# Mutating a minibinder against a mycothiol-dependent maleylpyruvate isomerase metal-binding domain-containing protein from Ornatilinea apprima

Target sequence: MGNHRMTARSERFSQLEQSVTHLLEVMDSLPDPLLEVYPGWSAKDVLGHLVGWHESFARNTRDLSLGVQPKPLKGRLQDLNDQFAAESRVLDVPALAARLRAAQTLLGEHILNPRVEIIPYRVGSRSYSPEDHLEIVRQHILHHIGDIQKVVGRQARRAAQN

Starting binder: MSKNFTKEQKEKIKEVLKEAFKKRGLSPKDSIGLNFPEQIIDEFKEELKDIPFAELLIYSVLKQ

A model of the two together, with the target as the first chain:
Amino acid sequence: MGNHRMTARSERFSQLEQSVTHLLEVMDSLPDPLLEVYPGWSAKDVLGHLVGWHESFARNTRDLSLGVQPKPLKGRLQDLNDQFAAESRVLDVPALAARLRAAQTLLGEHILNPRVEIIPYRVGSRSYSPEDHLEIVRQHILHHIGDIQKVVGRQARRAAQN
Amino acid sequence: MSKNFTKEQKEKIKEVLKEAFKKRGLSPKDSIGLNFPEQIIDEFKEELKDIPFAELLIYSVLKQ
Repeated sequence: MGNHRMTARSERFSQLEQSVTHLLEVMDSLPDPLLEVYPGWSAKDVLGHLVGWHESFARNTRDLSLGVQPKPLKGRLQDLNDQFAAESRVLDVPALAARLRAAQTLLGEHILNPRVEIIPYRVGSRSYSPEDHLEIVRQHILHHIGDIQKVVGRQARRAAQN
Repeated sequence: MSKNFTKEQKEKIKEVLKEAFKKRGLSPKDSIGLNFPEQIIDEFKEELKDIPFAELLIYSVLKQ
């Protein structure tokens, strides 16, 4: 009947979807999406960075599902991350959110295909099973949510003390 | 479900993260400064070569 691996994959996909939803709720609640979270990077830059990697994940998964050789991103991580942040700066948060949701939808259309077995991340890096790839991306999103919320919390505590 | 990591692997990740914080001029209390854990994997590739799924362990340690 069902494939127990596919049941676990479906569960990990649902958990990832929840983290995407949570990220976008956090972004929507910020008074200023240009709040600096890391040196030189606003919360919106972080969102753009996550959008770029989510779109890459969805494209590689789609290609594998269709029997096409995927073309994972190539280059230094720092350069790729800076490119995604720079590309996001000409967009607003609703536009970035729409791209992230579209990437999540594309991923969901393909991730449960049994042909998808090992998904590349970036040229030269390790590749992972779909279940592990989903969890790594989820943890990546949760990490950035946590840092954004820590910055917001620091501002709130400092304001209360003044 | 979750990956099992040995105590030795956990200690190695903690030492790598301590060095990563130090190189960036950050303290662990200000962990907001580790904005790209995947860059830690690239930067410490030799030290981490024998830890599969080091990304997950880094995220797990950073949550503490």

All structures and changes in binding described here were computed, and none was checked by experiment.

## Round 1: L34D + E38V + I41V

With L34D + E38V + I41V, the binder ranked far lower, and the starting sequence remained the working design. Binder L34 had hydrogen-bonded to target H143 through the backbone, E38 had rested against target L77, and I41 had lacked a stable partner. The variant could not be placed reliably, leaving the cause unresolved.

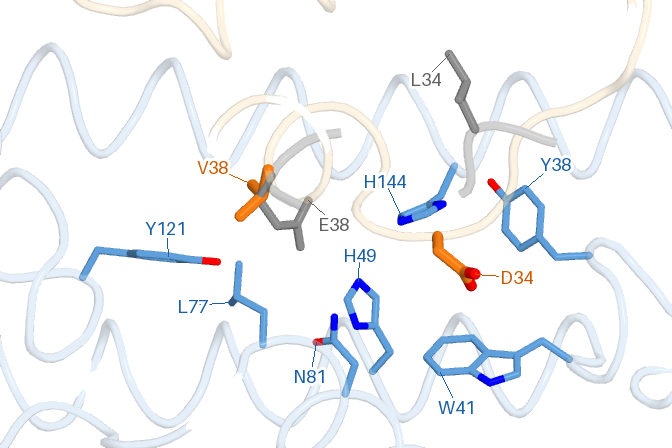
L34D and E38V, overlaid on the earlier pose near target L77, Y121 and H144, with old side chains gray, new ones orange and target residues blue. Each close-up shows one of several predicted models, with close polar atoms joined by dashes; the discussion ignores those that don't recur across predictions.

## Round 2: L34D + E38V + F53V

L34D + E38V + F53V greatly increased predicted affinity and became the working design. The backbone hydrogen bond at binder loop position 34 moved from target H143 to H144, while binder I32 took up H143. On helix 2, V38 reached target Y121 as well as L77, a hydrophobic setting that plausibly suits valine better than glutamate. Binder V53 added target I136 to its contacts with Y128 and D132. Only the third mutation differed from round 1, so the shared pair evidently depended on its context.

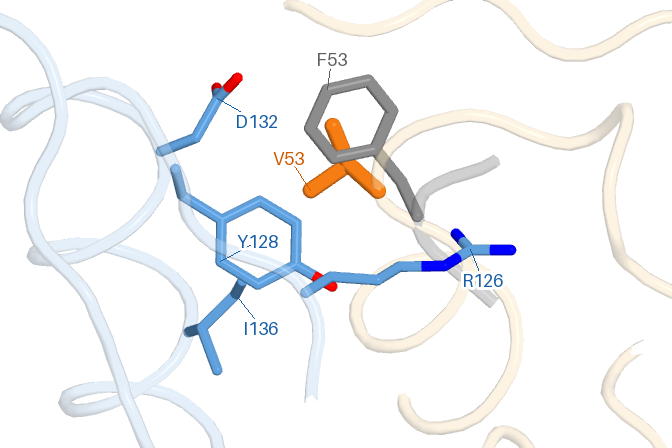
F53V beside target Y128, D132 and I136.

## Round 3: I51K + L56I

I51K + L56I ranked much worse and was discarded. Binder I51 had formed a backbone hydrogen bond with target R126, and L56, on helix 3, had lain against target E135 and I136. No dependable pose emerged, but lysine may have been repelled by the arginine, and β-branched isoleucine may have fitted the helix poorly.

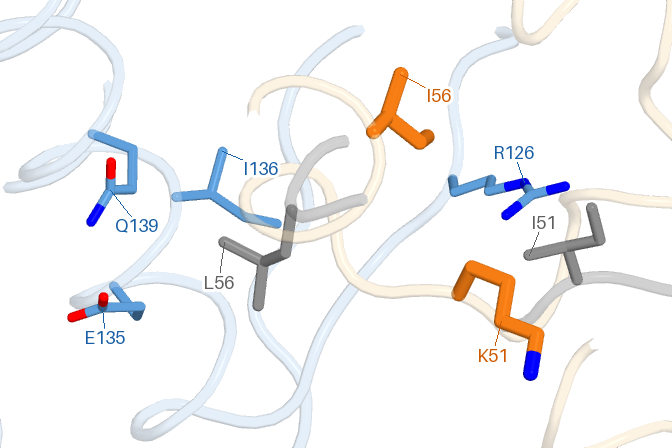
L56I and I51K, overlaid on the earlier pose near target R126, E135 and I136.

## Round 4: S31Y + P52E + L56H

Under S31Y + P52E + L56H, the modelled interface deteriorated sharply. Binder loop residues S31 and P52 had touched target Y38 and grazed target R126, respectively. Histidine at binder position 56 may have suited target I136 less well than leucine, although the variant's placement was too uncertain to tell.

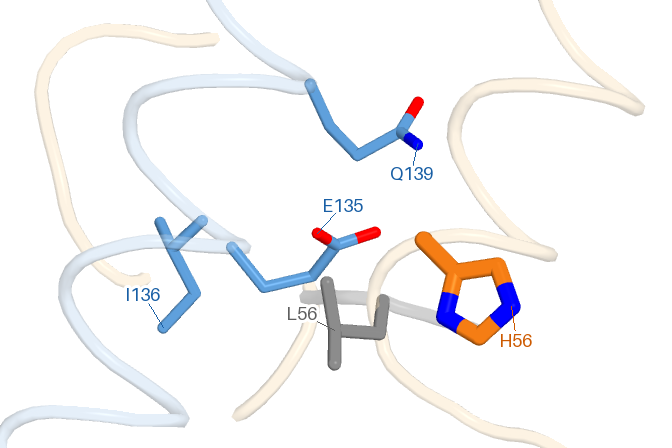
L56H beside target E135, I136 and Q139.

## Round 5: D34L + N35Y + Y59K

D34L + N35Y + Y59K was expected to reduce affinity severely and gave no credible pose. Besides reverting position 34, it removed binder N35, whose small amide had hydrogen-bonded to target N81 and Y121. It also removed the helix 3 tyrosine that had covered target Q139, H140 and H143. Any of these losses could have mattered.

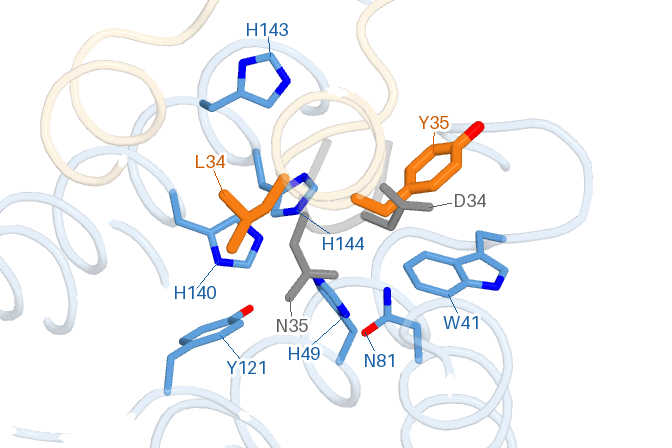
D34L and N35Y, overlaid on the earlier pose near target N81, Y121 and H144.

## Round 6: I41V + I51V

I41V + I51V ranked higher and was carried forward. Binder V41 still lay against target R126, V51 kept its backbone hydrogen bond to that arginine, and binder D42 gained packing against target S125. The smaller side chains may have let this target loop settle closer. I41V, also present in round 1, was thus acceptable in this background.

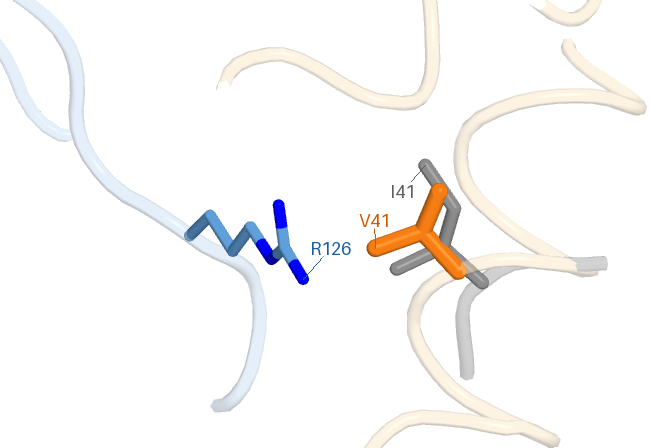
I41V beside target R126.

## Round 7: L48E + E55D + L56Q

Predicted affinity decreased steeply with L48E + E55D + L56Q. Binder L48 had shared a backbone hydrogen bond with target R126, while E55 had hydrogen-bonded to target Y128 and, like L56, contacted target I136. The new pose was unreliable, but a shorter acid and a polar replacement for leucine may have weakened the packing of helix 3.

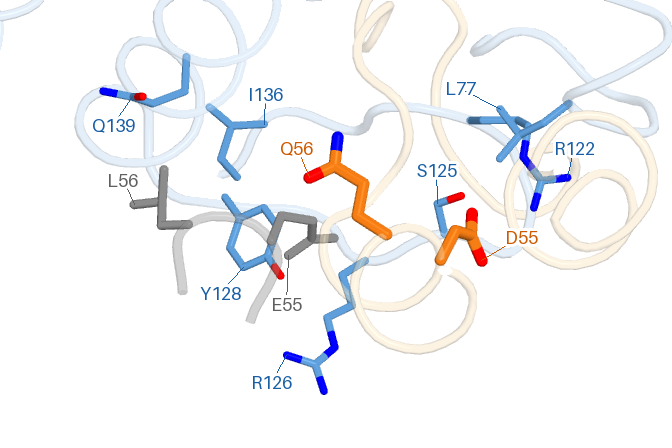
L56Q and E55D, overlaid on the earlier pose near target Y128, I136 and Q139.

## Round 8: D34L + E55D + L56N

The combination D34L + E55D + L56N ranked far below the working design. Binder L34 lay against target Y38 and W41 but lacked the backbone hydrogen bonds that D34 had made with target H140 and H144. Binder D55 preserved the glutamate's contacts, whereas N56 only skimmed the target helix that leucine had packed against. Neighbors of position 34 also lost contacts, suggesting that aspartate helped shape the loop.

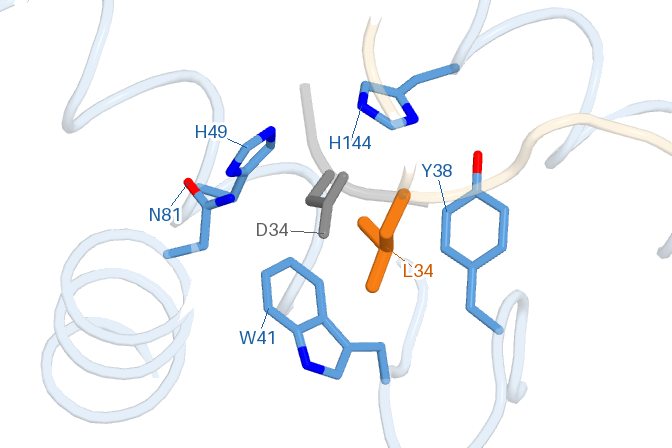
D34L beside target Y38, W41 and H144.

## Round 9: G33N + D42A + Y59R

G33N + D42A + Y59R caused a large decrease in predicted affinity, with no trustworthy placement. Alanine could not reproduce binder D42's salt bridge to target R122 or its hydrogen bond to target S125. Arginine replaced the ring facing target H140 and H143, and losing glycine may have constrained the binder loop near target H144.

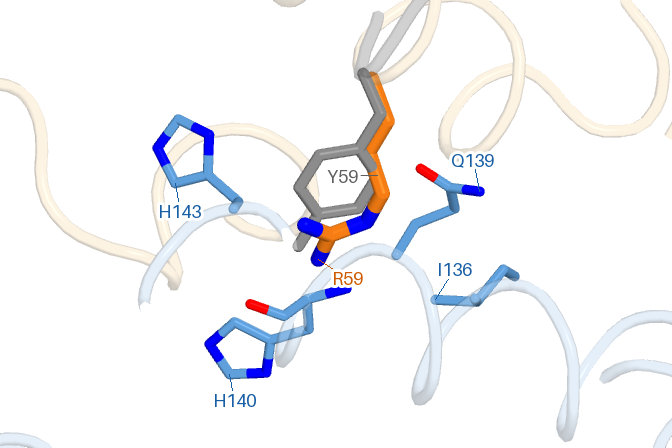
Y59R, overlaid on the earlier pose near target Q139, H140 and H143.

## Round 10: Q39H + E55D

Q39H + E55D ranked worse and was set aside. Binder H39 met target L77 as glutamine had, and D55 retained both the hydrogen bond to target Y128 and the packing on target I136. The contacts did not explain the decline.

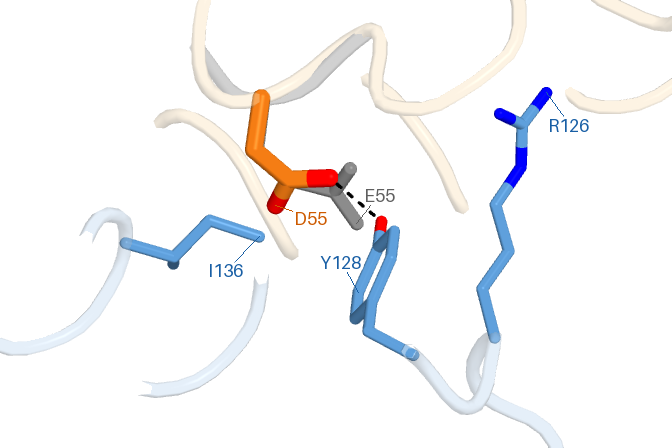
E55D beside target R126, Y128 and I136.

## Round 11: S31P + I32L + L62I

With S31P + I32L + L62I, the modelled interface improved, and this variant became the working design. Contacts at these sites were unchanged: binder P31 rested on target Y38, L32 kept the backbone hydrogen bond to target H143, and I62 only brushed that histidine. Proline may have stiffened the loop in a useful shape, but its contribution was not isolated.

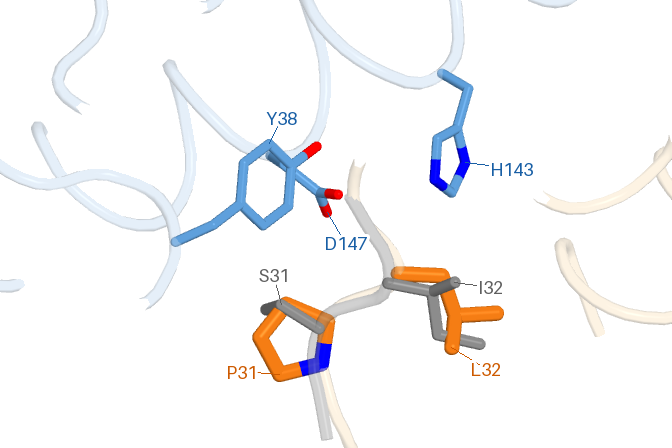
I32L and S31P beside target Y38, H143 and D147.

## Round 12: M1E + K49E

M1E + K49E ranked much lower, and its pose was uncertain. Binder M1 had formed a backbone hydrogen bond with target R12, and K49 had sat at the edge of target R126. Acids near arginines might seem complementary, so the earlier contacts offered no clear explanation.

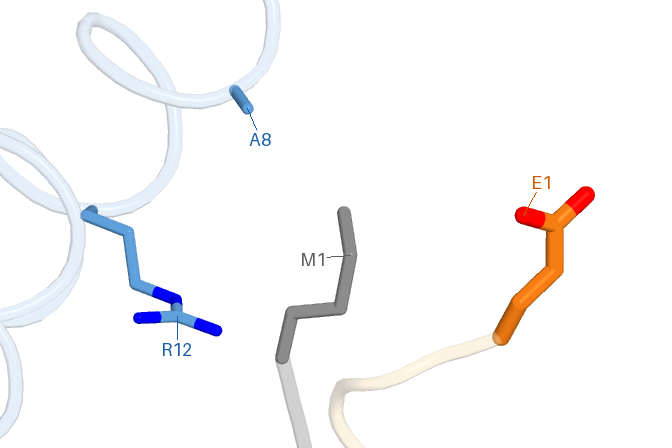
M1E, overlaid on the earlier pose near target A8 and R12.

## Round 13: S2Y + L32H + Y59H

S2Y + L32H + Y59H was expected to reduce affinity substantially. Binder Y2 found no stable partner, H32 lost the backbone hydrogen bond to target H143, and H59 kept target Q139 but lost H140 and H143. The smaller ring probably covered this helix less well. Binder D34 also lost its bond to target H144.

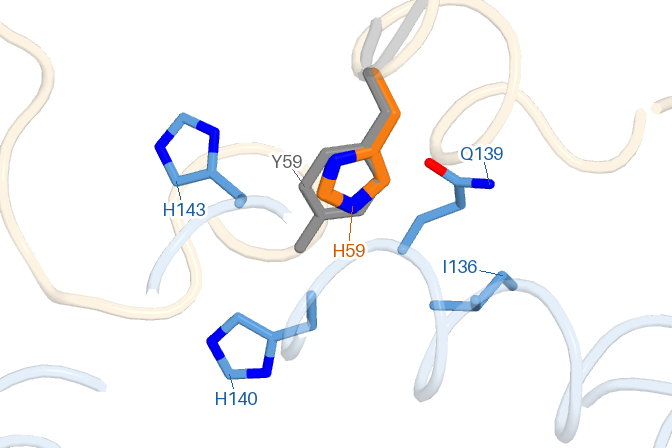
Y59H beside target Q139, H140 and H143.

## Round 14: K45I + E55S + L56H

After K45I + E55S + L56H, the modelled interface deteriorated markedly, leaving no convincing pose. Isoleucine could not supply the hydrogen bond from binder K45 to the backbone of target G124. Serine was probably too short to span target Y128 and I136 as glutamate had, and histidine again displaced the neighboring leucine.

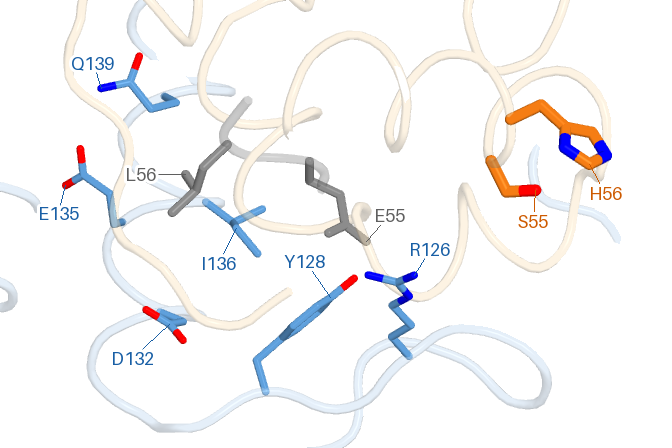
L56H and E55S, overlaid on the earlier pose near target Y128, E135 and I136.

## Round 15: K3N + N35W

K3N + N35W ranked far worse. Neither new residue held a contact, so binder position 3 lost its salt bridge to target D132, and position 35 its hydrogen bonds to target N81 and Y121. Binder D34 left target H140 and H144 and approached the like-charged target D82. Tryptophan was probably too bulky for the asparagine's site.

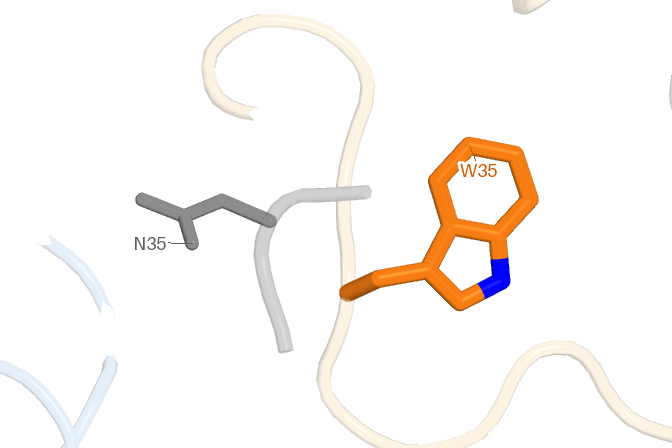
N35W, with the old binder overlaid on the new pose and no target residue near enough to draw.

## Round 16: K3R + K49M + K63L

For K3R + K49M + K63L, predicted affinity decreased considerably. Binder R3 preserved the salt bridge to target D132, and position 49 stayed marginal. On helix 3, L63 exchanged lysine's hydrogen bond to target Q139 for packing on target H143. Binder L32 lost its bond to that histidine, possibly through crowding.

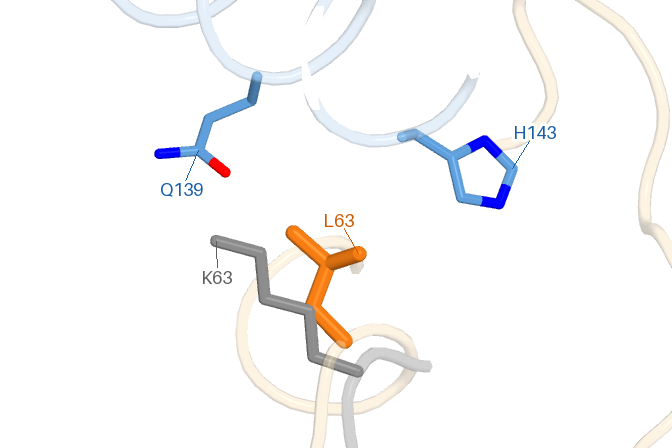
K63L beside target Q139 and H143.

## Round 17: K49R + E55D + L56Y

K49R + E55D + L56Y ranked far lower and could not be positioned with confidence. The mutations retained a positive charge near target R126, shortened the acid facing target Y128, and introduced a bulky ring where leucine had met target E135 and I136. Their effects could not be separated.

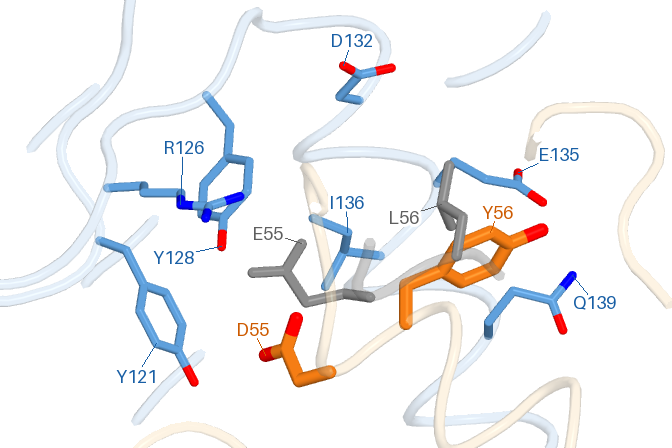
E55D and L56Y, overlaid on the earlier pose near target Y128, E135 and I136.

## The final design and the target's preferences

The round 11 design was the best overall and ranked far above the start, with a confidently predicted interface. It carried S31P + I32L + L34D + E38V + I41V + I51V + F53V + L62I.

Final binder: MSKNFTKEQKEKIKEVLKEAFKKRGLSPKDPLGDNFPVQIVDEFKEELKDVPVAELLIYSVIKQ

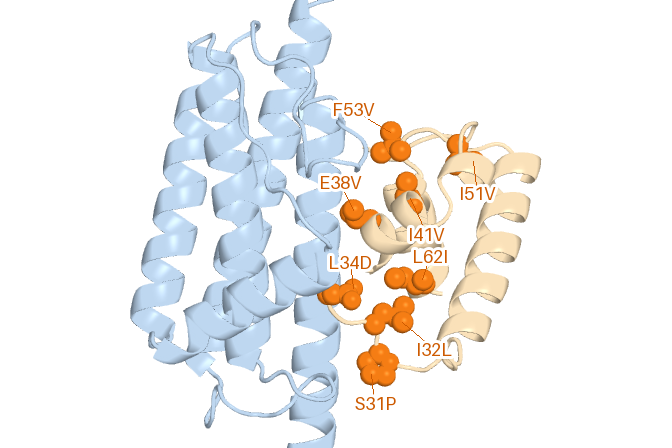
The final complex, with the target pale blue, the binder pale orange and side chains that differ from the start as orange spheres.

Because mutations always came in groups, preferences at single positions remain inferences. The predictions favored a binder loop with P31, L32, D34 and a small, polar N35, joined by backbone hydrogen bonds to target H140, H143 and H144 and by further hydrogen bonds to target N81 and Y121. Compact valines suited binder position 38 against target L77 and Y121, positions 41 and 51 beside target R126, and position 53 against target I136.

On helix 3, the predictions favored glutamate at 55 for target Y128, leucine at 56 for target I136, and tyrosine at 59 across target Q139, H140 and H143. They also favored retaining the binder's charged side chains at K3, D42, K45 and K63, which met target D132, R122, G124 and Q139, respectively. The changes to avoid, on this computed evidence, were aromatic bulk at binder position 35, a return to leucine at 34, shorter side chains at 55, and replacement of L56 or Y59.